The target is a Calotrichaceae protein containing an aminoglycoside phosphotransferase domain, and the sequence here may cover just one domain. The binding site is a patch of nonpolar helical surface, edged with basic residues and flanked by polar loops.

Target sequence: MHQQEILLTGGKTNLGRIVRVGDTVRRPLNINSTFVHKFLQYLENINFDASPRFLGIDEQKREIISYIEGDVPLNLGYYSDEQLIVAAKLIRCFHDATQRCSLANSKEIICHNDLSPCNFVFIDDMPTSIIDFDMAAPGTRIFDLAYAAWLWLDIGNEEISAEDQKRRLVVFTKAYGTSEINLLIEAMTKRQTILIEEGHRRQKPCMVKWAKSALQWTKSEFSHLISTANSQSTIHHS

Starting binder, a 69-residue minibinder: MSLELDESDGSFDFTGPEAHALRSMASRLARNGPDAADLDPATLRELYEFARHMGNEPLARRLARALAS

The two are predicted to dock like this:
Amino acid sequence: MHQQEILLTGGKTNLGRIVRVGDTVRRPLNINSTFVHKFLQYLENINFDASPRFLGIDEQKREIISYIEGDVPLNLGYYSDEQLIVAAKLIRCFHDATQRCSLANSKEIICHNDLSPCNFVFIDDMPTSIIDFDMAAPGTRIFDLAYAAWLWLDIGNEEISAEDQKRRLVVFTKAYGTSEINLLIEAMTKRQTILIEEGHRRQKPCMVKWAKSALQWTKSEFSHLISTANSQSTIHHS
Amino acid sequence: MSLELDESDGSFDFTGPEAHALRSMASRLARNGPDAADLDPATLRELYEFARHMGNEPLARRLARALAS
């Protein structure tokens, strides 16, 4: 213990259990840490610069992660078209970086599984890096993107009109490079349903209520419009 | 009224889905005032613990009053 530990007051939490030591962050381990450490090493080896680096385990059995300077939002917020475009392109670069990773275990990519704005570092109001890979696991692009779209657009927030959200969804998905809107909305409702079930299992009533509200909004405003004959016609004739 | 916080090493995961739900609901209550009366006791308790943890004393007092009624 030769360097001072500085309690971080920003970042993903303000719980006092995350500390900065020089240019590093110390965080407690969890059951997924071994996978995440191998994955962060993979990202470093292929020169993916928009993630932290795994630097080892300290004497207190905490993970040592490189510190990424910038601002991390504490709330979901309302993001501009420019911010949505930059975020979607960064997510696309991240997904592309993992498509040949052996850790994907025959799945399409490695999903982050929590691509909320609160897990990005912002410089000059633009997202530049992705942090907190605790939920990372093999999966599909559409499943990971659906969660990102839900959170970056704040789907379910009644202060944002359905017309504006439909427009913003197109901005986000076009920047990512997908035209499969109906599949994205199906994945979004599946992510919301999984969260409801997890909230019940973990006895987390706020998580259940939040996810139910988002699911109801999605079904009333997105699935109705996207599940029309045009969506079926596109699938059959493309 | 005295409510004890969980002392299990401050293990609230404020970066995962639980955190997004807590922040979203707490923010809505802070802006909209009396919506706390529409929440069940388990939900109120969870939000109260979150408000206390974040140092939001005005919201914590409102939630404590709702729990007491």

The binder's second helix lies against target C206, M207 and W210, and its third passes K204, P205 and K209. Nearby target loops carry the acidic D114, D154 and E159. Residues numbered above 69 always belong to the target, and lower-numbered ones are the binder's unless stated otherwise.

Every structure and effect on binding described here is a computer prediction, not a measurement. Each trial edits the incumbent, the best design so far, and is compared with it.

## Trial 1

T15D+M25F gives a much poorer predicted binder. In the starting design, loop residue T15 rests against target K12, and M25, in the second helix, lies on C206 and K209. The variant has no reliable pose, so its contacts are unknown. A rigid ring may fit badly where flexible methionine sat, but the aspartate could also be responsible.

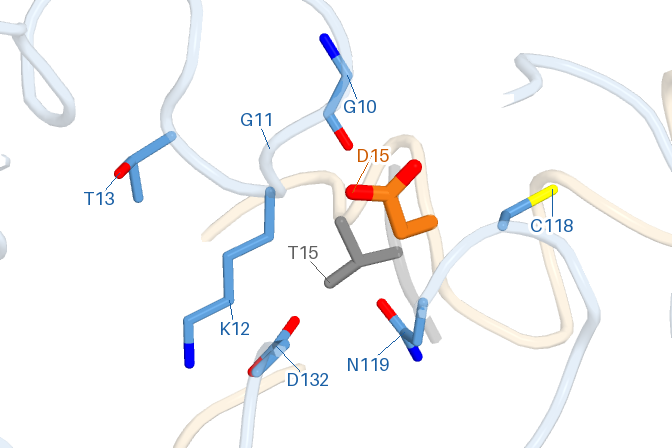
T15D near target G10, G11, K12 and T13, with the old side chain in gray, the new one in orange and target residues in blue. The close-ups each come from a single predicted structure, whose polar contacts are dashed; only those that persist from model to model count as bonds in the text.

## Trial 2

With H20N+S24A+S27R, predicted binding is improved. All three edits lie in the second helix, and the pose shifts. N20 keeps the histidine's hydrogen bonds to D114 and S116 and adds one to Y147. A24 settles against W210, which serine only grazed. R27 reaches where serine could not, hydrogen-bonding to the L76 backbone and forming a salt bridge with D154. Any of these could contribute, and all three carry forward in the new incumbent.

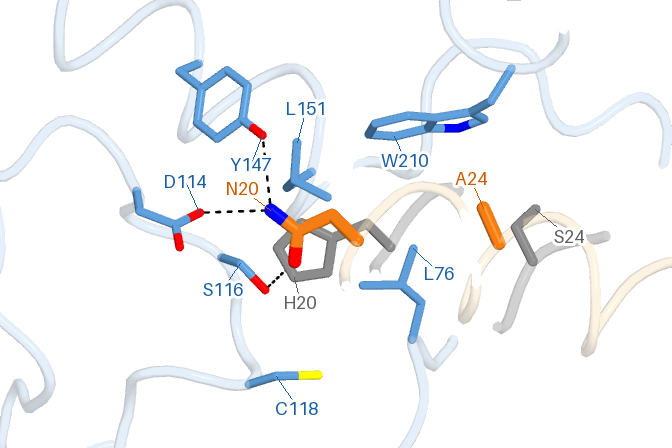
H20N and S24A among target D114, S116, Y147, L151 and W210.

## Trial 3

G16T+A21Q is predicted to be severely damaging. G16 is a loop residue skimming D114, while A21 nestles among C206, M207 and W210. No dependable pose emerges for the variant. A long, polar glutamine plausibly crowds the alanine's nonpolar niche, though replacing glycine may also strain the loop.

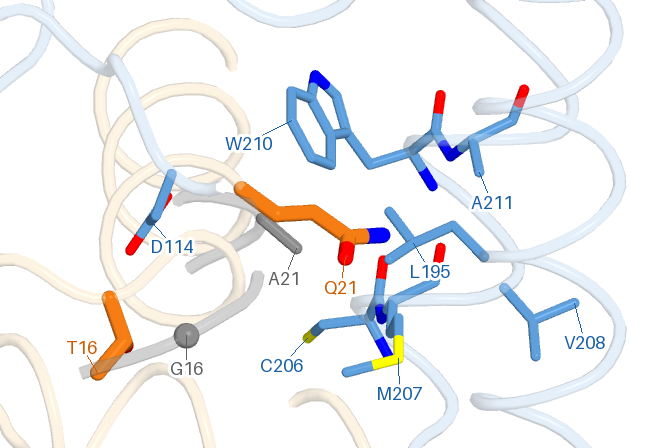
A21Q and G16T overlaid on the incumbent's pose, near target D114, C206, M207 and W210.

## Trial 4

Predicted binding is weaker with L3A+R27E+E46Q. Position 3 has no lasting target contact either way. E27 hydrogen-bonds to the G77 backbone, but puts a negative charge near D154, the arginine's former partner. In the third helix, Q46 keeps the hydrogen bond to the C206 backbone and loses contact with K204. Both charge changes look unfavorable, and a new R28–D154 salt bridge in the shifted pose does not appear to compensate.

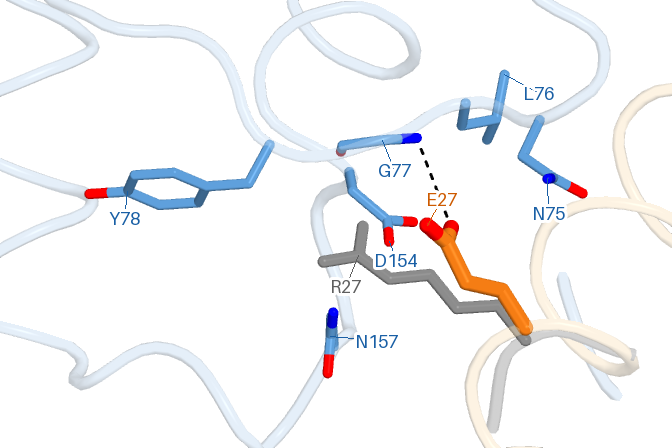
R27E beside target N75, L76, G77 and D154.

## Trial 5

D9L+R23V+R28H sharply reduces predicted binding. L9 picks up a contact with target R17, but the second helix loses two hydrogen bonds to the target's backbone: V23 cannot replace the arginine's bond to L74, and H28 no longer reaches G156. The pose moves, and R27 lets go of L76. The long arginines probably help tether the helix to these loops.

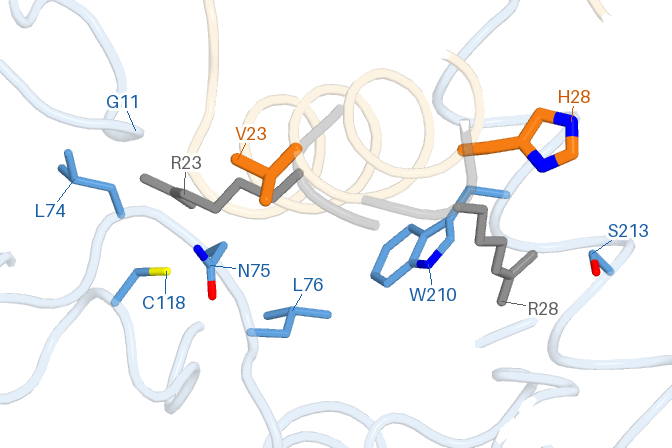
R23V and R28H with target L74, N75, L76, C118 and W210.

## Trial 6

S8D+P34I makes a better predicted binder. Neither position, in the first helix and a loop respectively, touches the target consistently before or after. Elsewhere, R28 takes over the D154 salt bridge from R27 and leans on N157. Any benefit seems indirect, and the contacts do not show how it arises. Both edits join the incumbent.

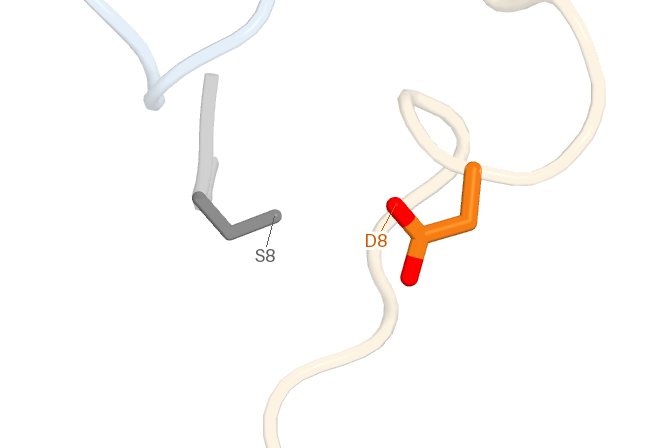
S8D, with the previous binder overlaid on the new pose and no target residue close enough to draw.

## Trial 7

For F14A+E18D+E46M, predicted binding is far weaker. A14 loses the phenylalanine's packing and backbone hydrogen bond with target K12. D18, shorter than glutamate, keeps the salt bridge to R202 but loses K204. M46 still touches P205, but gives up K204 and the hydrogen bond to the C206 backbone. With three attachments eroded and the pose shifted, no single edit can be blamed.

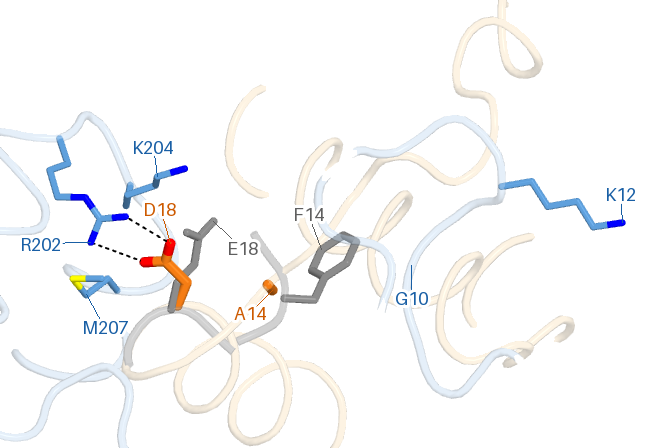
E18D and F14A near target K12, R202, K204 and M207.

## Trial 8

P17W+L22R+E46V yields a far poorer predicted binder. In the incumbent, P17 sits on L195, L22 covers C206, and E46 hydrogen-bonds to the C206 backbone. The variant cannot be placed with confidence. Each edit carries a chemical risk: tryptophan adds bulk, arginine brings charge to a nonpolar contact, and valine's side chain cannot hydrogen-bond.

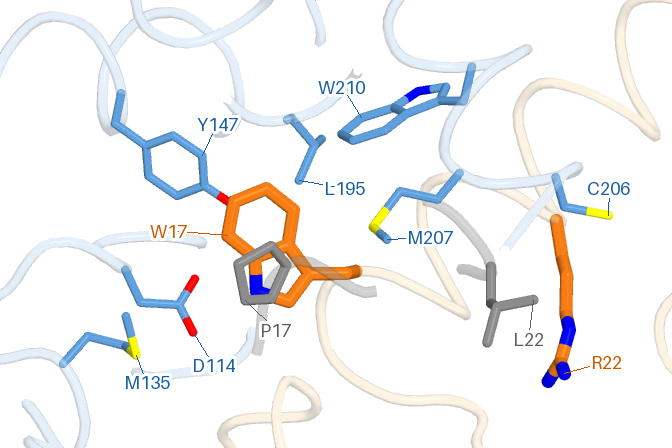
P17W and L22R near target M135, L195, C206, M207 and W210.

## Trial 9

Predicted binding is reduced by D13K+E18D. K13 abandons the loop contacts that aspartate made with target T13 and N14, and neighboring F14 detaches from target K12 as the pose shifts. D18 again holds R202 but loses K204. Since the charge at 18 is unchanged, any cost there probably reflects shorter reach.

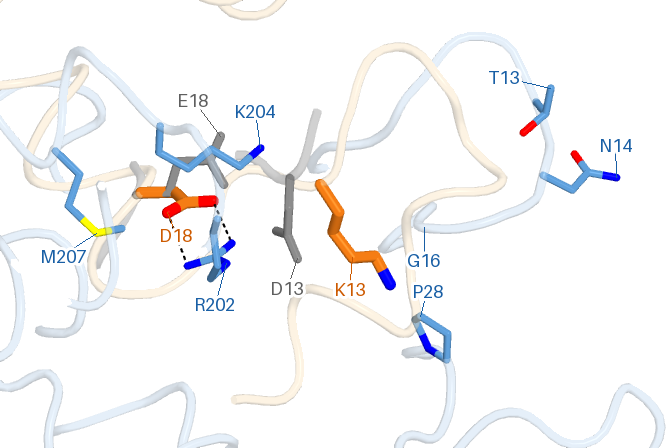
E18D and D13K with target T13, N14, R202, K204 and M207.

## Trial 10

E18D+E46R is predicted to be highly damaging. This time D18 makes no salt bridge and only brushes the target. R46 loses the hydrogen bond to the C206 backbone and sets a positive charge beside K204. Because E18D costs less when paired with D13K, the charge reversal at 46 is a likely contributor.

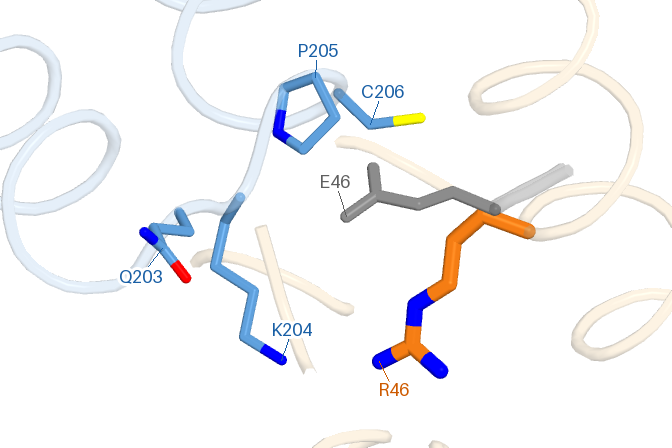
E46R beside target Q203, K204, P205 and C206.

## Trial 11

With R27S+E46A+H53R, predicted binding is weaker. S27 drops the arginine's contact with G77, and A46 keeps only a glancing touch on C206. Farther along the third helix, R53 hardly meets the loop where histidine lay against target G10 and K12. The pose shifts, and the few contacts gained elsewhere apparently fail to cover these losses.

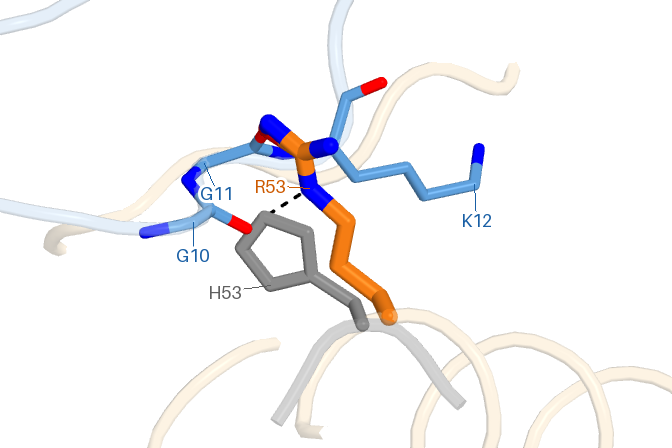
H53R near target G10, G11 and K12.

## Trial 12

E18F+G33L is predicted to be advantageous. F18 gives up the salt bridges to R202 and K204 but still lies against K204 and M207, and P17 now touches M207 too. In a loop, L33 contacts E159, which glycine did not. An aromatic ring suits methionine and the hydrocarbon stem of lysine, so packing may matter more than charge at 18, although L33 could share the credit. The pair is carried into the incumbent.

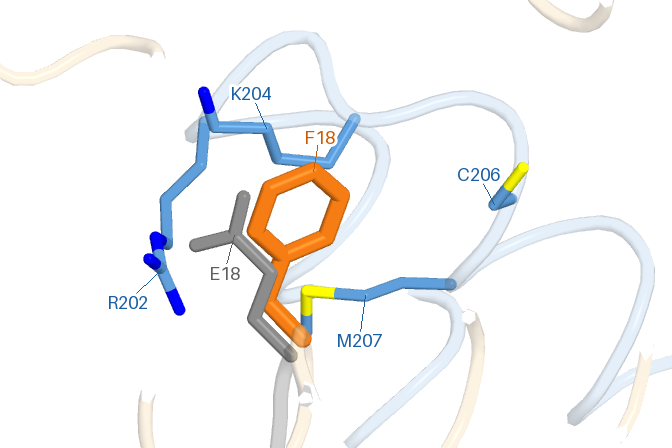
E18F among target R202, K204, C206 and M207.

## Trial 13

E7L+L39F leaves predicted binding essentially unchanged. L7, in the first helix, gains a contact with target L15, and loop residue F39 rests on K209, which leucine only skimmed. Meanwhile, R23 loses its hydrogen bond to the L74 backbone. These changes may cancel out or simply matter little, and the incumbent stays.

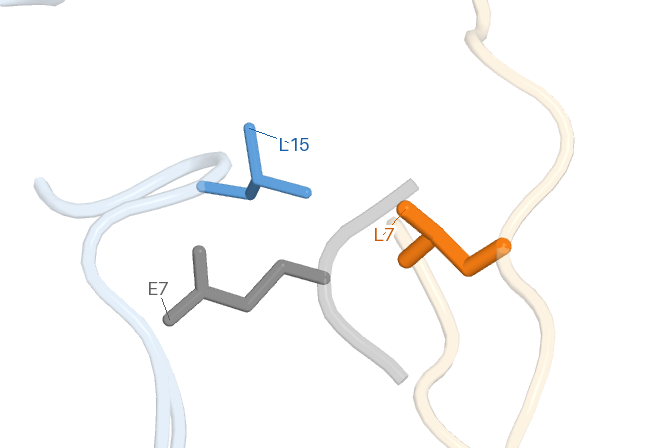
E7L beside target L15, with the previous binder overlaid on the new pose.

## Trial 14

F18S+D38E+E49R produces a poorer predicted binder. Positions 38 and 49 stay clear of the interface, whereas S18 retains little of the ring's contact with K204 and M207, and P17 slips off M207. The serine is the likeliest cause. Together with the aspartate variants, this suggests that position 18 needs enough size to cover these residues.

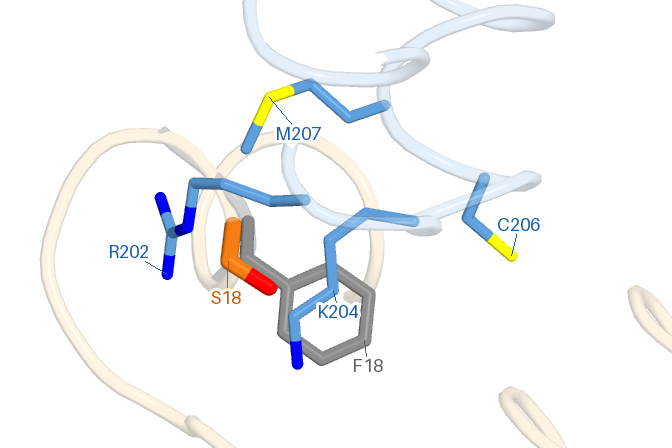
F18S with target R202, K204, C206 and M207.

## Trial 15

L33R+H53Y is predicted to be tolerated, with no clear gain. R33 lies against E159 as leucine did, without forming a salt bridge despite the opposite charges. Y53 trades histidine's hydrogen bond to the backbone of target K12 for one to target G10. Comparable contacts plausibly explain the even result, and neither edit is kept.

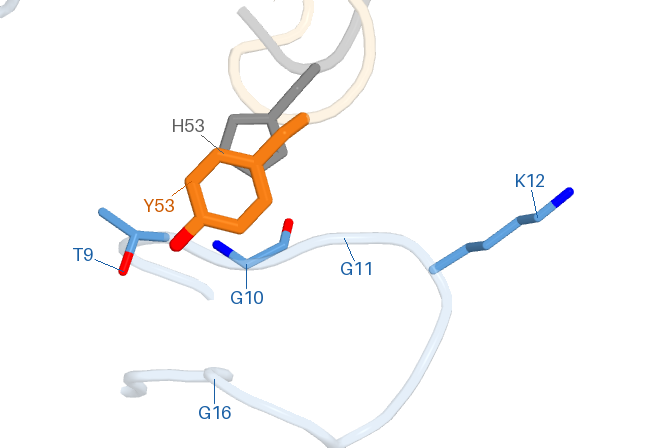
H53Y beside target T9, G10, G11 and K12.

## Trial 16

Predicted binding is greatly reduced with A21M+R28H+E46R. There is no trustworthy pose for the variant, but the edits replace the small residue against C206, M207 and W210, the salt-bridge partner of D154, and the acid beside K204. Methionine is nonpolar, so if position 21 contributes both here and with glutamine, size is the likely problem.

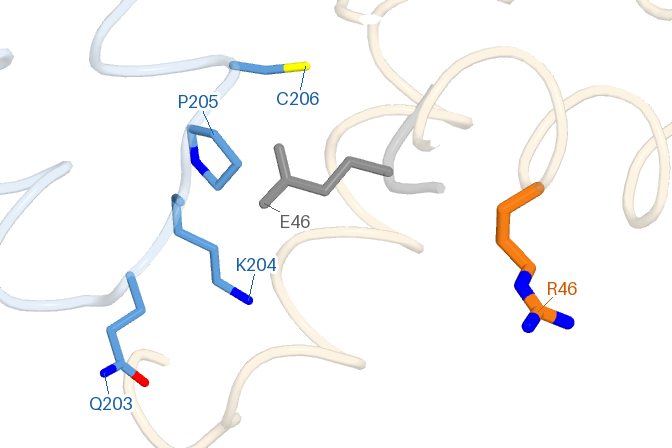
E46R overlaid on the incumbent's pose, near target K204, P205 and C206.

## Trial 17

G10D+S11L+M25P is a much poorer predicted binder. The binder's G10 and S11 are loop residues that just graze K204, while M25 spans C206, K209 and W210. The variant's placement is too uncertain to read contacts from. Proline lacks methionine's reach and tends to disrupt the middle of a helix, making it a natural suspect, though the loop edits cannot be excluded.

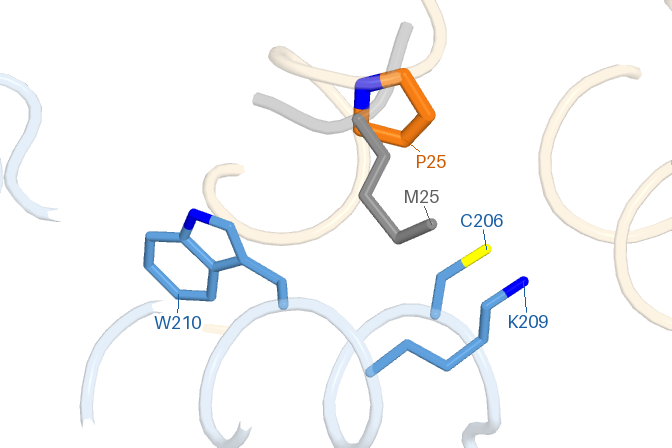
M25P near target C206, K209 and W210.

## Trial 18

L5F+R27S+E46A weakens predicted binding. Position 5 remains away from the interface, S27 loses G77, and A46 has none of the glutamate's contacts with K204, P205 and C206. As the pose shifts, T43 leaves K209 and L47 leaves C206, although L39 and D40 gain contacts nearby. This fits a role for E46 in seating the third helix, without separating it from the other edits.

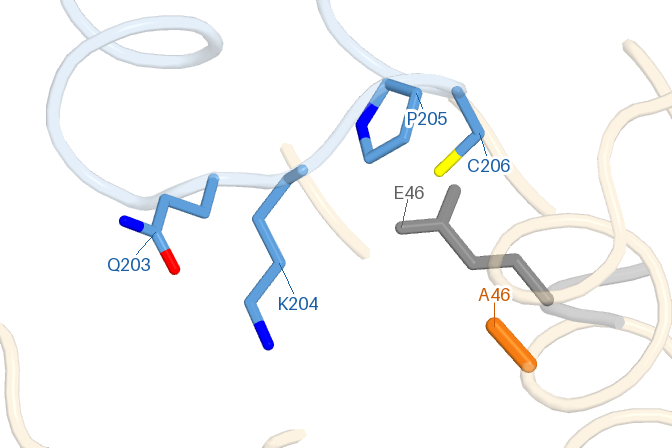
E46A beside target Q203, K204, P205 and C206.

## What this target wants

The best design is the incumbent from trial 12, carrying S8D+E18F+H20N+S24A+S27R+G33L+P34I. Its modelled interface is confident, and it is a far better predicted binder than the start.

Final sequence: MSLELDEDDGSFDFTGPFANALRAMARRLARNLIDAADLDPATLRELYEFARHMGNEPLARRLARALAS

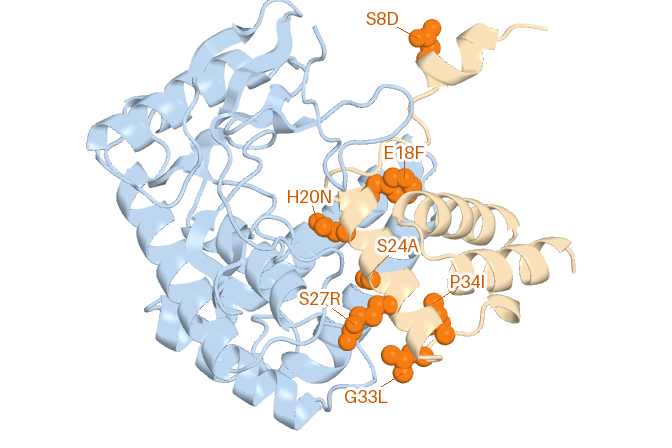
The final complex, with the target in pale blue, the binder in pale orange and side chains that differ from the start as orange spheres.

Because edits always came in groups, the preferences at individual positions are inferences. The predictions favor a second helix that fits closely against target C206, M207 and W210, with small alanines at 21 and 24, leucine at 22 and flexible methionine at 25. At its beginning, compact P17 meets M135, L195 and M207, while position 18 favors a side chain large enough to cover K204 and M207, with phenylalanine the best seen.

Around this core, the predictions favor well-matched polar groups. N20 hydrogen-bonds to D114 and Y147. Long arginines at 23, 27, 28 and 31 reach the L74 backbone, G77, D154 and E159, respectively. On the target's basic side, D40 pairs with K209, and E46 lies beside K204 while hydrogen-bonding to the C206 backbone. Every variant that replaces E46 is a poorer predicted binder. Positions 33 and 53 appear more forgiving, accepting arginine and tyrosine together.

The predictions argue against bulk at 21, a ring or proline at 25, short side chains at 18, and trimming the arginines at 23, 27 and 28. They also disfavor placing like charges together, whether an acid near D154 or a base near K204.